# Designing a minibinder for Pseudoalteromonas lysozyme

A phenylalanine presents its aromatic ring from a helix of Pseudoalteromonas lysozyme, amid a mix of nonpolar, polar and charged side chains. This surface and a neighbouring loop form the target site for an 84-residue minibinder. Every structure and binding effect described here is computed, and nothing has been measured.

Target sequence: MRIYQLLKRHEGLRLSAYQCSAGKWTIGIGRNLEDNPLSVDEIDALSSMGVKCCEPKAMRLSEESQAYYLLANDIEKINEKLPEMFSNWSEISYTRRDVLRDMAFNLGLSGLANFTKMRAAIEAGNWVDATFEMLNSRWARQVGDCLGQRAYTLAKMMTSDEYPEWTHG

Starting binder sequence: MSLLDLLLPDNDEYDDEDDDFDDEDDEDDDPIPGKPTLRQIARGTRRLARKYGLTSAQRQALFEAGMAAAAQRQREVDAALAAQ

Predicted starting complex, target first:
């Protein structure tokens, strides 16, 4: 799925726990272990693969598939809630849904919900105005909107309805 | 006069004071030198769309052209820096 390539690019993939920019212990592809601790099912699955599940700062994965397992679970949680934010969800393209998933992953569902003008533009099918509201934000300045930066990539996807070439494999 | 000259802010005596953008003391709008930001392209697109009464399709085409131009300039700047 292309959303995995997007989030790997934007979040990186690290097997050992590290502190994100907010000082939170993080692992894999952007999994914040402090605000989003491993579930019982995740602990059971990782332990069956030989991972020692311990306090966040000492966590270490042994292979990349474990990072993707955690990412798939994170995306599933987003997919359960994200459609509720948009009255026209079924009419939003796969590309633009992945923009929203990437933003929700980065901002949290609550953070994305605060983009009220962007949400209204999307519900109206006005992709240019949606893109402008994405860019006219503190978020866009923080993640960067020059070529190769997160807000640039997501703004281009929202406007053009096309994935970056590097997501093709 | 390039597309970026039309879209990016310019230092004449009317633009900063006559601009309808939300915040006149926005320090975070300054680009990294030689690297135009999409926020600037979006603001320029909105300005030109208002000035010339562009349709939604025309605004999209203008913004996409501006993105392409900004990407090309960034590649040129990056290439020049790598050569030193």
């Amino acid at each position: 799925m292309r959303i995995y390539q997007l989030l790997k690019r934007h979040e990186g993939l690290r097997l050992s726990a590290y502190q994100c920019s907010a000082g939170k212990w993080t692992i894999g592809i952007g999994r914040n272990l402090e605000d989003n601790p491993l579930s019982v099912d995740e602990i059971d699955a990782l332990s069956s693969m030989g991972v020692k599940c311990c306090e966040p700062k000492a966590m270490r994965l042994s292979e990349e598939s474990q990072a993707y397992y955690l990412l798939a679970n994170d995306i599933e949680k987003i997919n359960e809630k994200l459609p509720e934010m948009f009255s026209n969800w079924s009419e939003i393209s796969y590309t633009r849904r992945d923009v929203l998933r990437d933003m929700a992953f980065n901002l949290g569902l609550s953070g994305l919900a605060n983009f009220t003008k962007m949400r209204a533009a999307i519900e109206a099918g006005n992709w240019v105005d949606a893109t402008f509201e994405m860019l006219n934000s503190r978020w866009a300045r923080q993640v960067g909107d020059c070529l190769g930066q997160r807000a640039y990539t997501l703004a281009k996807m929202m406007t053009s309805d096309e994935y970056p070439e590097w997501t093709h494999g | 006069m390039s597309l970026l000259d039309l879209l990016l802010p310019d230092n004449d005596e009317y633009d900063d004071e006559d601009d309808d953008f939300d915040d006149e003391d926005d320090e975070d709008d300054d680009p990294i030198p030689g690297k135009p930001t999409l926020r600037q392209i979006a603001r320029g697109t909105r300005r030109l769309a208002r000035k010339y009464g562009l349709t939604s399709a025309q605004r999209q085409a203008l913004f996409e052209a501006g993105m392409a131009a900004a990407a090309q300039r960034q590649r040129e700047v990056d290439a020049a820096l790598a050569a030193q």

Residues numbered up to 84 in the text belong to the binder, and those above 120 to the target. Each variant is made from and compared with the reference, the best design so far.

## L38V and Q74L

Q: Leu38, in binder helix 2, lies against target Leu135, Asp145 and Tyr152, with a backbone hydrogen bond to Asp145. Gln74, in helix 3, touches Leu147 and hydrogen-bonds to its backbone. What do L38V and Q74L do together?

A: The pair is predicted to be strongly deleterious, and no reliable binding geometry emerges. Valine has less reach and leucine's side chain cannot hydrogen-bond, so either mutation could be responsible.

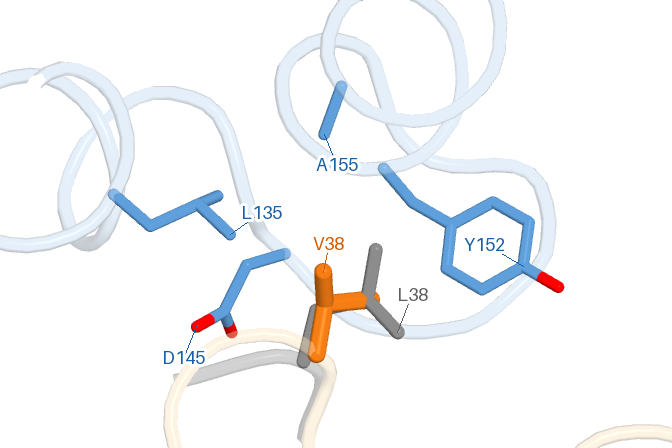
L38V is shown with target Leu135, Asp145, Tyr152 and Ala155, with the old side chain gray, the new one orange and target residues blue. Dashes in these pictures mark polar contacts in a single prediction; the discussion ignores those that don't recur across predictions.

## Q74K

Q: What if Q74K alone replaces the glutamine that bonds to target Leu147?

A: Predicted affinity is far lower, and the binder's placement becomes uncertain. A positive charge may be poorly suited to the nonpolar side chain of Leu147.

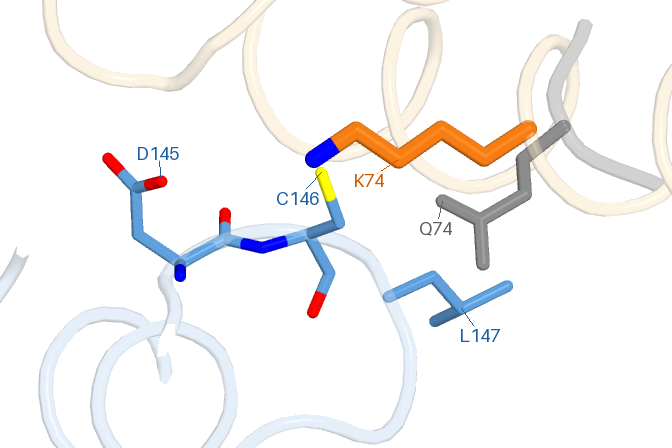
Q74K, laid onto the earlier design's pose, appears with target Asp145, Cys146 and Leu147.

## S56N and Q74W

Q: Ser56, in helix 3, has no consistent target partner, while Gln74 meets Leu147. How does a variant with S56N and Q74W fare?

A: It is predicted to be neutral, so the starting design remains the reference. Asn56 grazes Asn126, and Trp74 rests against Cys146, Leu147 and Tyr152. The broad ring may compensate for the lost hydrogen bond.

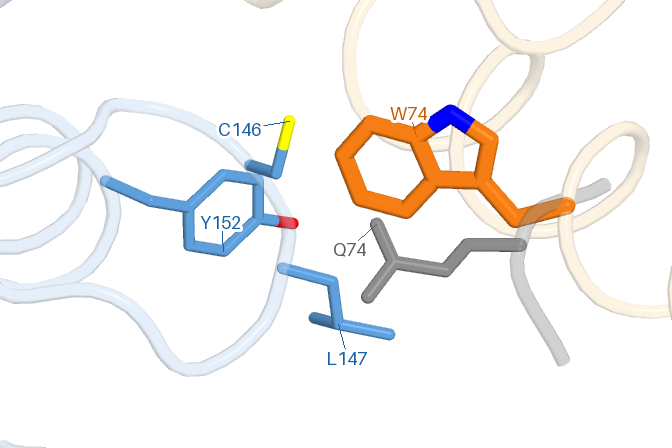
Q74W is shown with target Cys146, Leu147 and Tyr152.

## R46E

Q: Arg46, in helix 2, lies against target Phe132. What follows when R46E reverses its charge?

A: The predicted effect is strongly negative, leaving no dependable model of the complex. Arginine can lie flat on an aromatic ring, whereas glutamate probably covers it poorly and may be repelled by nearby Asp129 and Glu133.

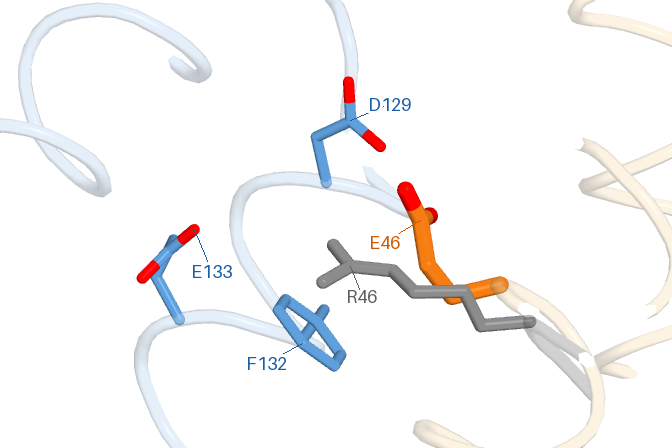
R46E is shown with target Asp129, Phe132 and Glu133.

## M67K

Q: Met67, in helix 3, contacts target Lys156 and Thr159. What is the effect of M67K?

A: This variant is predicted to bind far more weakly, and its contacts cannot be assigned. Both side chains are long and flexible, but lysine would bring a partly buried positive charge close to Lys156, a likely penalty.

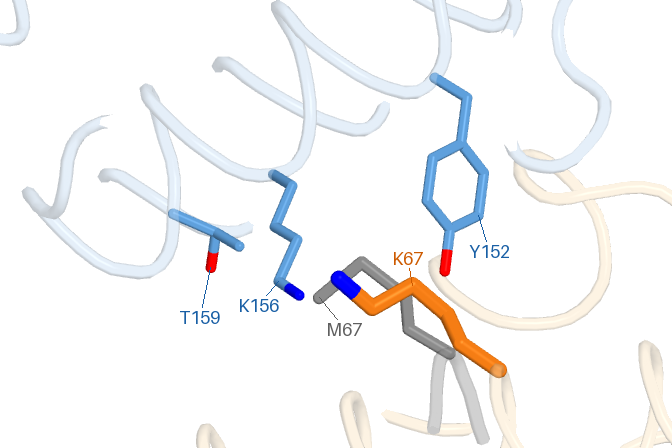
M67K is shown with target Tyr152, Lys156 and Thr159.

## F63A and R75K

Q: In helix 3, Phe63 sits against target Thr131, Leu135 and Thr159, and Arg75 touches Leu147. What happens with F63A and R75K?

A: Together they are predicted to diminish binding greatly, with no trustworthy bound arrangement. Losing the large ring plausibly leaves a cavity, although the part played by R75K cannot be separated out.

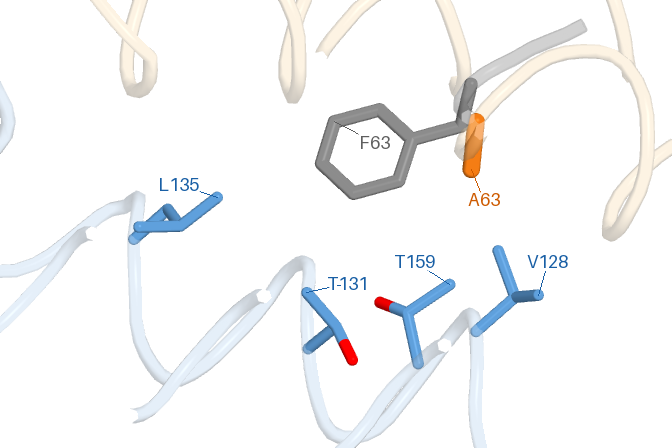
F63A is shown with target Val128, Thr131, Leu135 and Thr159.

## K35G

Q: Lys35, in a binder loop, only brushes target Cys146. What comes of removing its side chain with K35G?

A: The mutation is predicted to be beneficial, and this variant becomes the reference. Gly35 makes no lasting contact, but binder Thr45 and Phe63 now both reach Phe132. A more flexible loop, or the loss of lysine's charge, may let the helices settle differently.

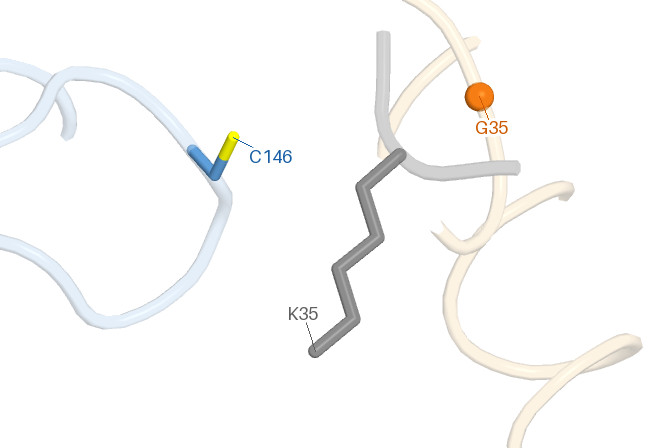
K35G is shown with target Cys146.

## L38H

Q: Leu38 nestles against target Leu135, Asp145 and Tyr152, and its backbone hydrogen-bonds to that of Asp145. How does L38H compare?

A: Predicted affinity is much lower, and the binder has no well-defined position. The flat, polar histidine ring probably fits this largely nonpolar spot less well. The earlier valine variant is consistent with a preference for leucine, though it carries a second mutation.

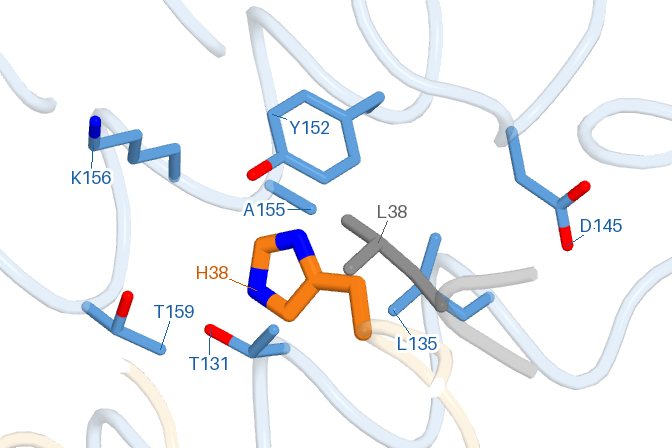
L38H is shown with target residues including Leu135, Asp145 and Tyr152.

## E64A

Q: Glu64, in helix 3, touches target Thr159 and hydrogen-bonds to Ser160. What does E64A do?

A: It is predicted to be highly deleterious, and the modelled complex is unreliable. Alanine suits helices well, so the loss more likely reflects the missing hydrogen bond and reach, or the change in charge.

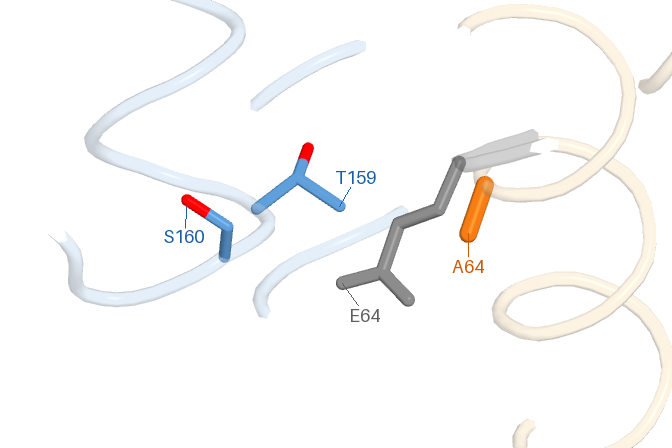
E64A is shown with target Thr159 and Ser160.

## M67K in the Gly35 background

Q: In the current reference, Met67 contacts target Lys156 and Thr159 and has a backbone hydrogen bond to Tyr152. What does M67K do here?

A: The predicted effect is again strongly negative, with no credible placement. Similar results in two backgrounds support the inference that a positive charge is unwelcome beside Lys156.

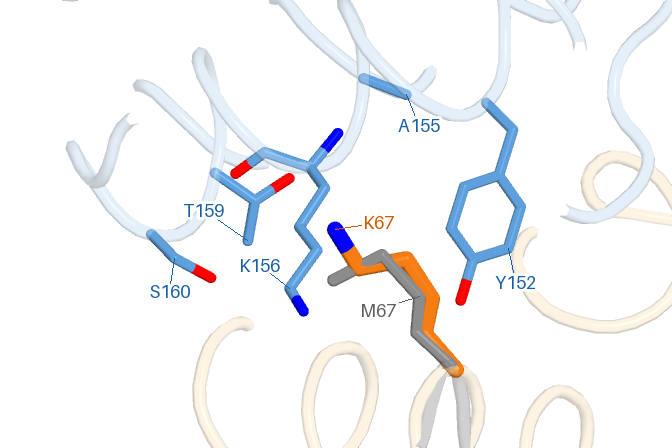
M67K, laid onto the earlier design's pose, appears with target residues including Tyr152, Lys156 and Thr159.

## R39Y

Q: Arg39, in helix 2, sits near the similarly charged target Arg141, and its backbone hydrogen-bonds to Asp145. How does R39Y fare?

A: The variant is predicted to bind much more weakly, and its geometry is unresolved. Any relief from repulsion seems outweighed. Perhaps the ring crowds the approach to Asp145, or arginine's attraction to that acid is missed.

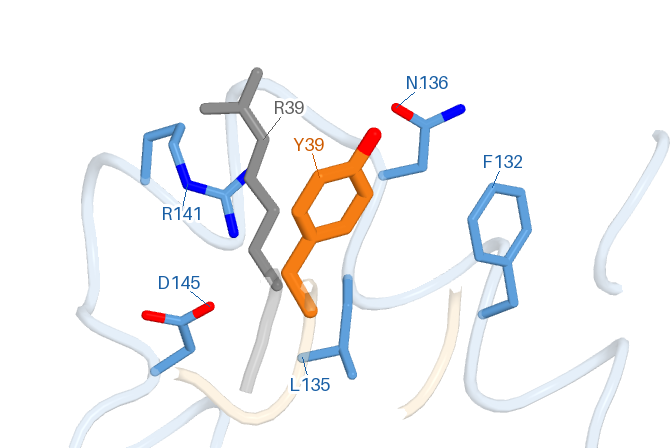
R39Y is shown with target Phe132, Leu135, Asn136, Arg141 and Asp145.

## D22R

Q: Asp22, in an acidic binder loop, lightly touches target Asn136 and Arg141. What does the charge reversal D22R bring?

A: It is predicted to be neutral and is not kept. Arg22 finds no regular partner, which suggests that this side chain can point into solvent at little cost.

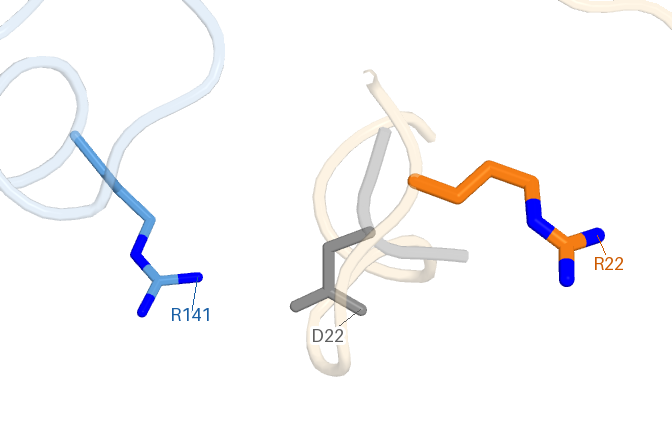
D22R is shown with target Arg141.

## T37K

Q: Thr37, in the loop just before helix 2, rests on target Cys146. What is the effect of T37K?

A: It is predicted to boost binding and joins K35G in the reference. Lys37 only skims Asp145 and Cys146, so the contacts do not explain the gain. Longer-range attraction to Asp145 is one possibility.

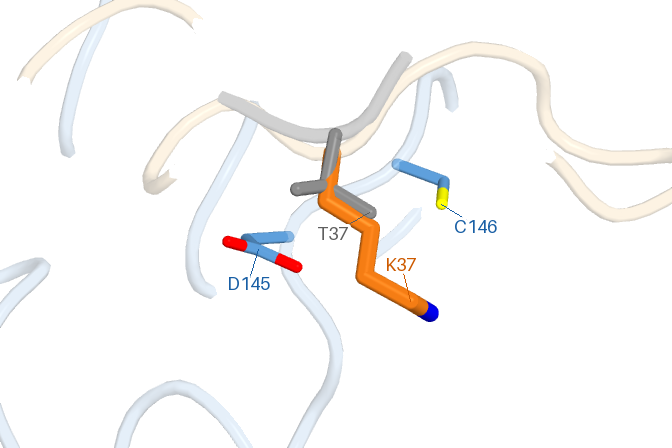
T37K is shown with target Asp145 and Cys146.

## D22E and R59D

Q: Asp22 now has a backbone hydrogen bond to target Asn136. Arg59, in helix 3, lies along Val128 and Phe132 and forms a salt bridge with Asp129. What do D22E and R59D do?

A: Predicted affinity is lower, and the reference stands. Glu22 has no persistent contact, Asp59 faces the like charge of Asp129, and binder Thr45 and Phe63 lose touch with Phe132. Repulsion at position 59 is the likelier cause, but neither mutation is tested alone.

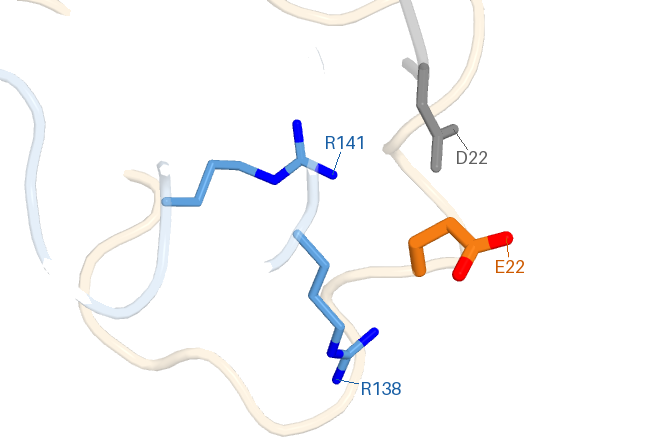
D22E appears with target Arg138 and Arg141, with the old binder laid onto the new pose.

## G35Y and R59K

Q: Gly35 now makes marginal contact with target Cys146, while Arg59 meets Val128, Asp129 and Phe132. How does a variant with G35Y and R59K compare?

A: It is predicted to bind more tightly, and both mutations are carried forward. Tyr35 lies against Cys146, Lys59 preserves the salt bridge and both nonpolar contacts, and binder Gln74 regains its hydrogen bond to the Leu147 backbone. The added aromatic contact may help, but the credit belongs to the pair.

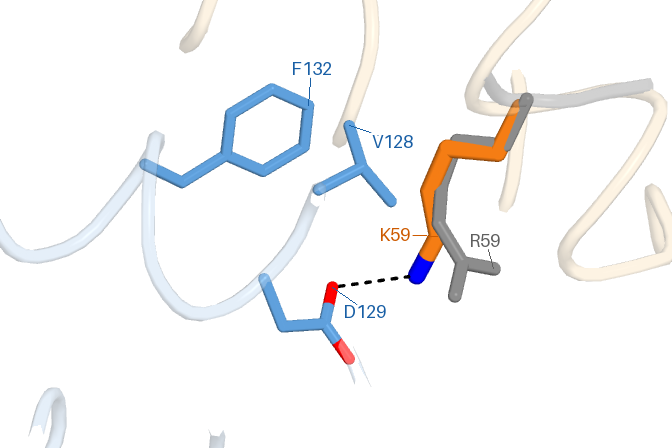
R59K is shown with target Val128, Asp129 and Phe132.

## F63L

Q: Phe63 now spans target Val128, Thr131, Phe132, Leu135 and Thr159. What happens with F63L?

A: The mutation is predicted to diminish binding. Leu63 no longer reaches Phe132 or Leu135, and binder Leu38 and Arg39 lose their backbone hydrogen bonds to Asp145. New contacts elsewhere, including a salt bridge from Arg46 to Asp129, apparently fail to compensate. The smaller side chain seems to let the binder shift.

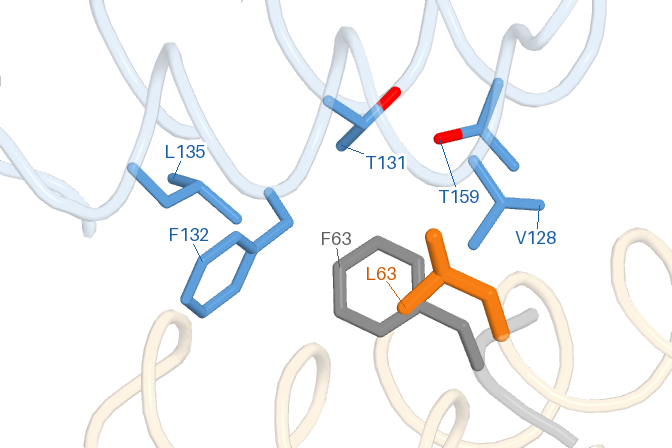
F63L is shown with target Val128, Thr131, Phe132, Leu135 and Thr159.

## D10N

Q: Asp10, in a binder loop, has no stable contact with the target. What follows when D10N removes its charge?

A: Predicted affinity is essentially unchanged, and the reference stays. Asn10 is likewise unengaged, probably too distant to matter, although binder Asp25 gains a backbone hydrogen bond to Arg141.

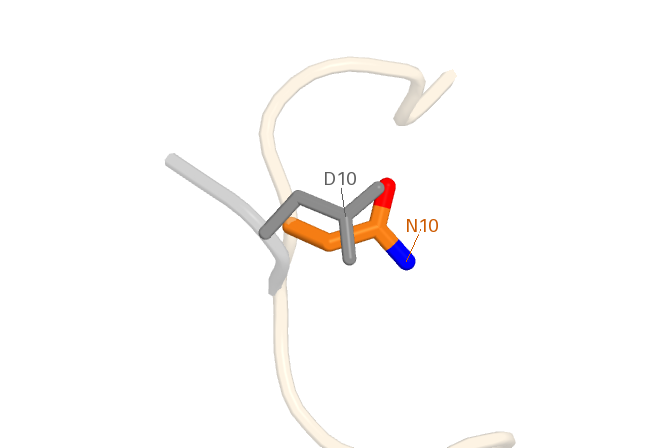
D10N is shown with no target residue close enough to draw.

## S56E

Q: Ser56, in helix 3, now just grazes target Val128. What does S56E do?

A: The mutation is predicted to be neutral and is not adopted. Glu56 hydrogen-bonds to Asn126 but also approaches the negative Asp129, and the two effects may cancel.

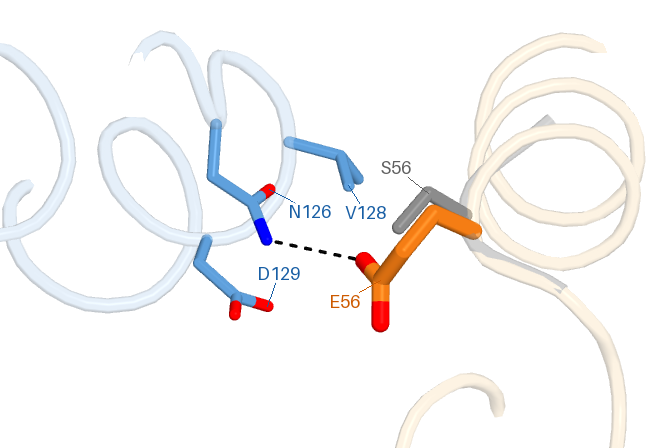
S56E is shown with target Asn126, Val128 and Asp129.

## K35Y, T37K and R59K together

The best design is the reference established by G35Y and R59K. It differs from the start by K35Y (reached through glycine), T37K and R59K. Its predicted affinity is far higher than that of the starting design, and its interface is modelled with confidence.

Final binder sequence: MSLLDLLLPDNDEYDDEDDDFDDEDDEDDDPIPGYPKLRQIARGTRRLARKYGLTSAQKQALFEAGMAAAAQRQREVDAALAAQ

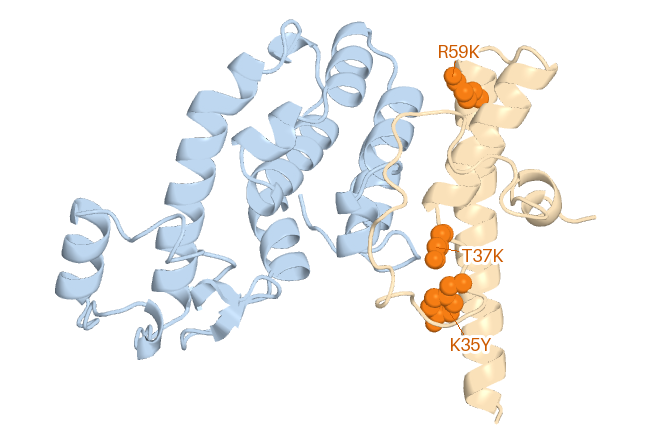
The whole final complex shows the target in pale blue and the binder in pale orange, with side chains that differ from the start as orange spheres.

## What this target wants from a binder

The predictions favor a nonpolar core built from two binder helices. Phe63 supplies a large ring reaching target Phe132 and Leu135, Leu38 fits against Leu135 and Tyr152, and the uncharged Met67 lies beside Lys156 and Thr159. Binder Ala42, Thr45 and Arg46 also surround Phe132, while the backbone at positions 38 and 39 bonds to Asp145.

Around that core, they favor arginine at 39 and 46, a positive side chain at 59 facing Asp129, and glutamate at 64 reaching Ser160. Along the target loop, they favor lysine at 37 and glutamine at 74, where tryptophan also appears tolerated. Tyrosine at 35 is favored at least in combination with Lys59.

The predictions argue against shrinking Phe63 or Glu64, and against histidine at 38, tyrosine at 39, lysine at 67 or 74, and an acid at 46 or, probably, 59. Positions 10, 22 and 56 appear to offer more freedom, with little predicted gain from the substitutions tried.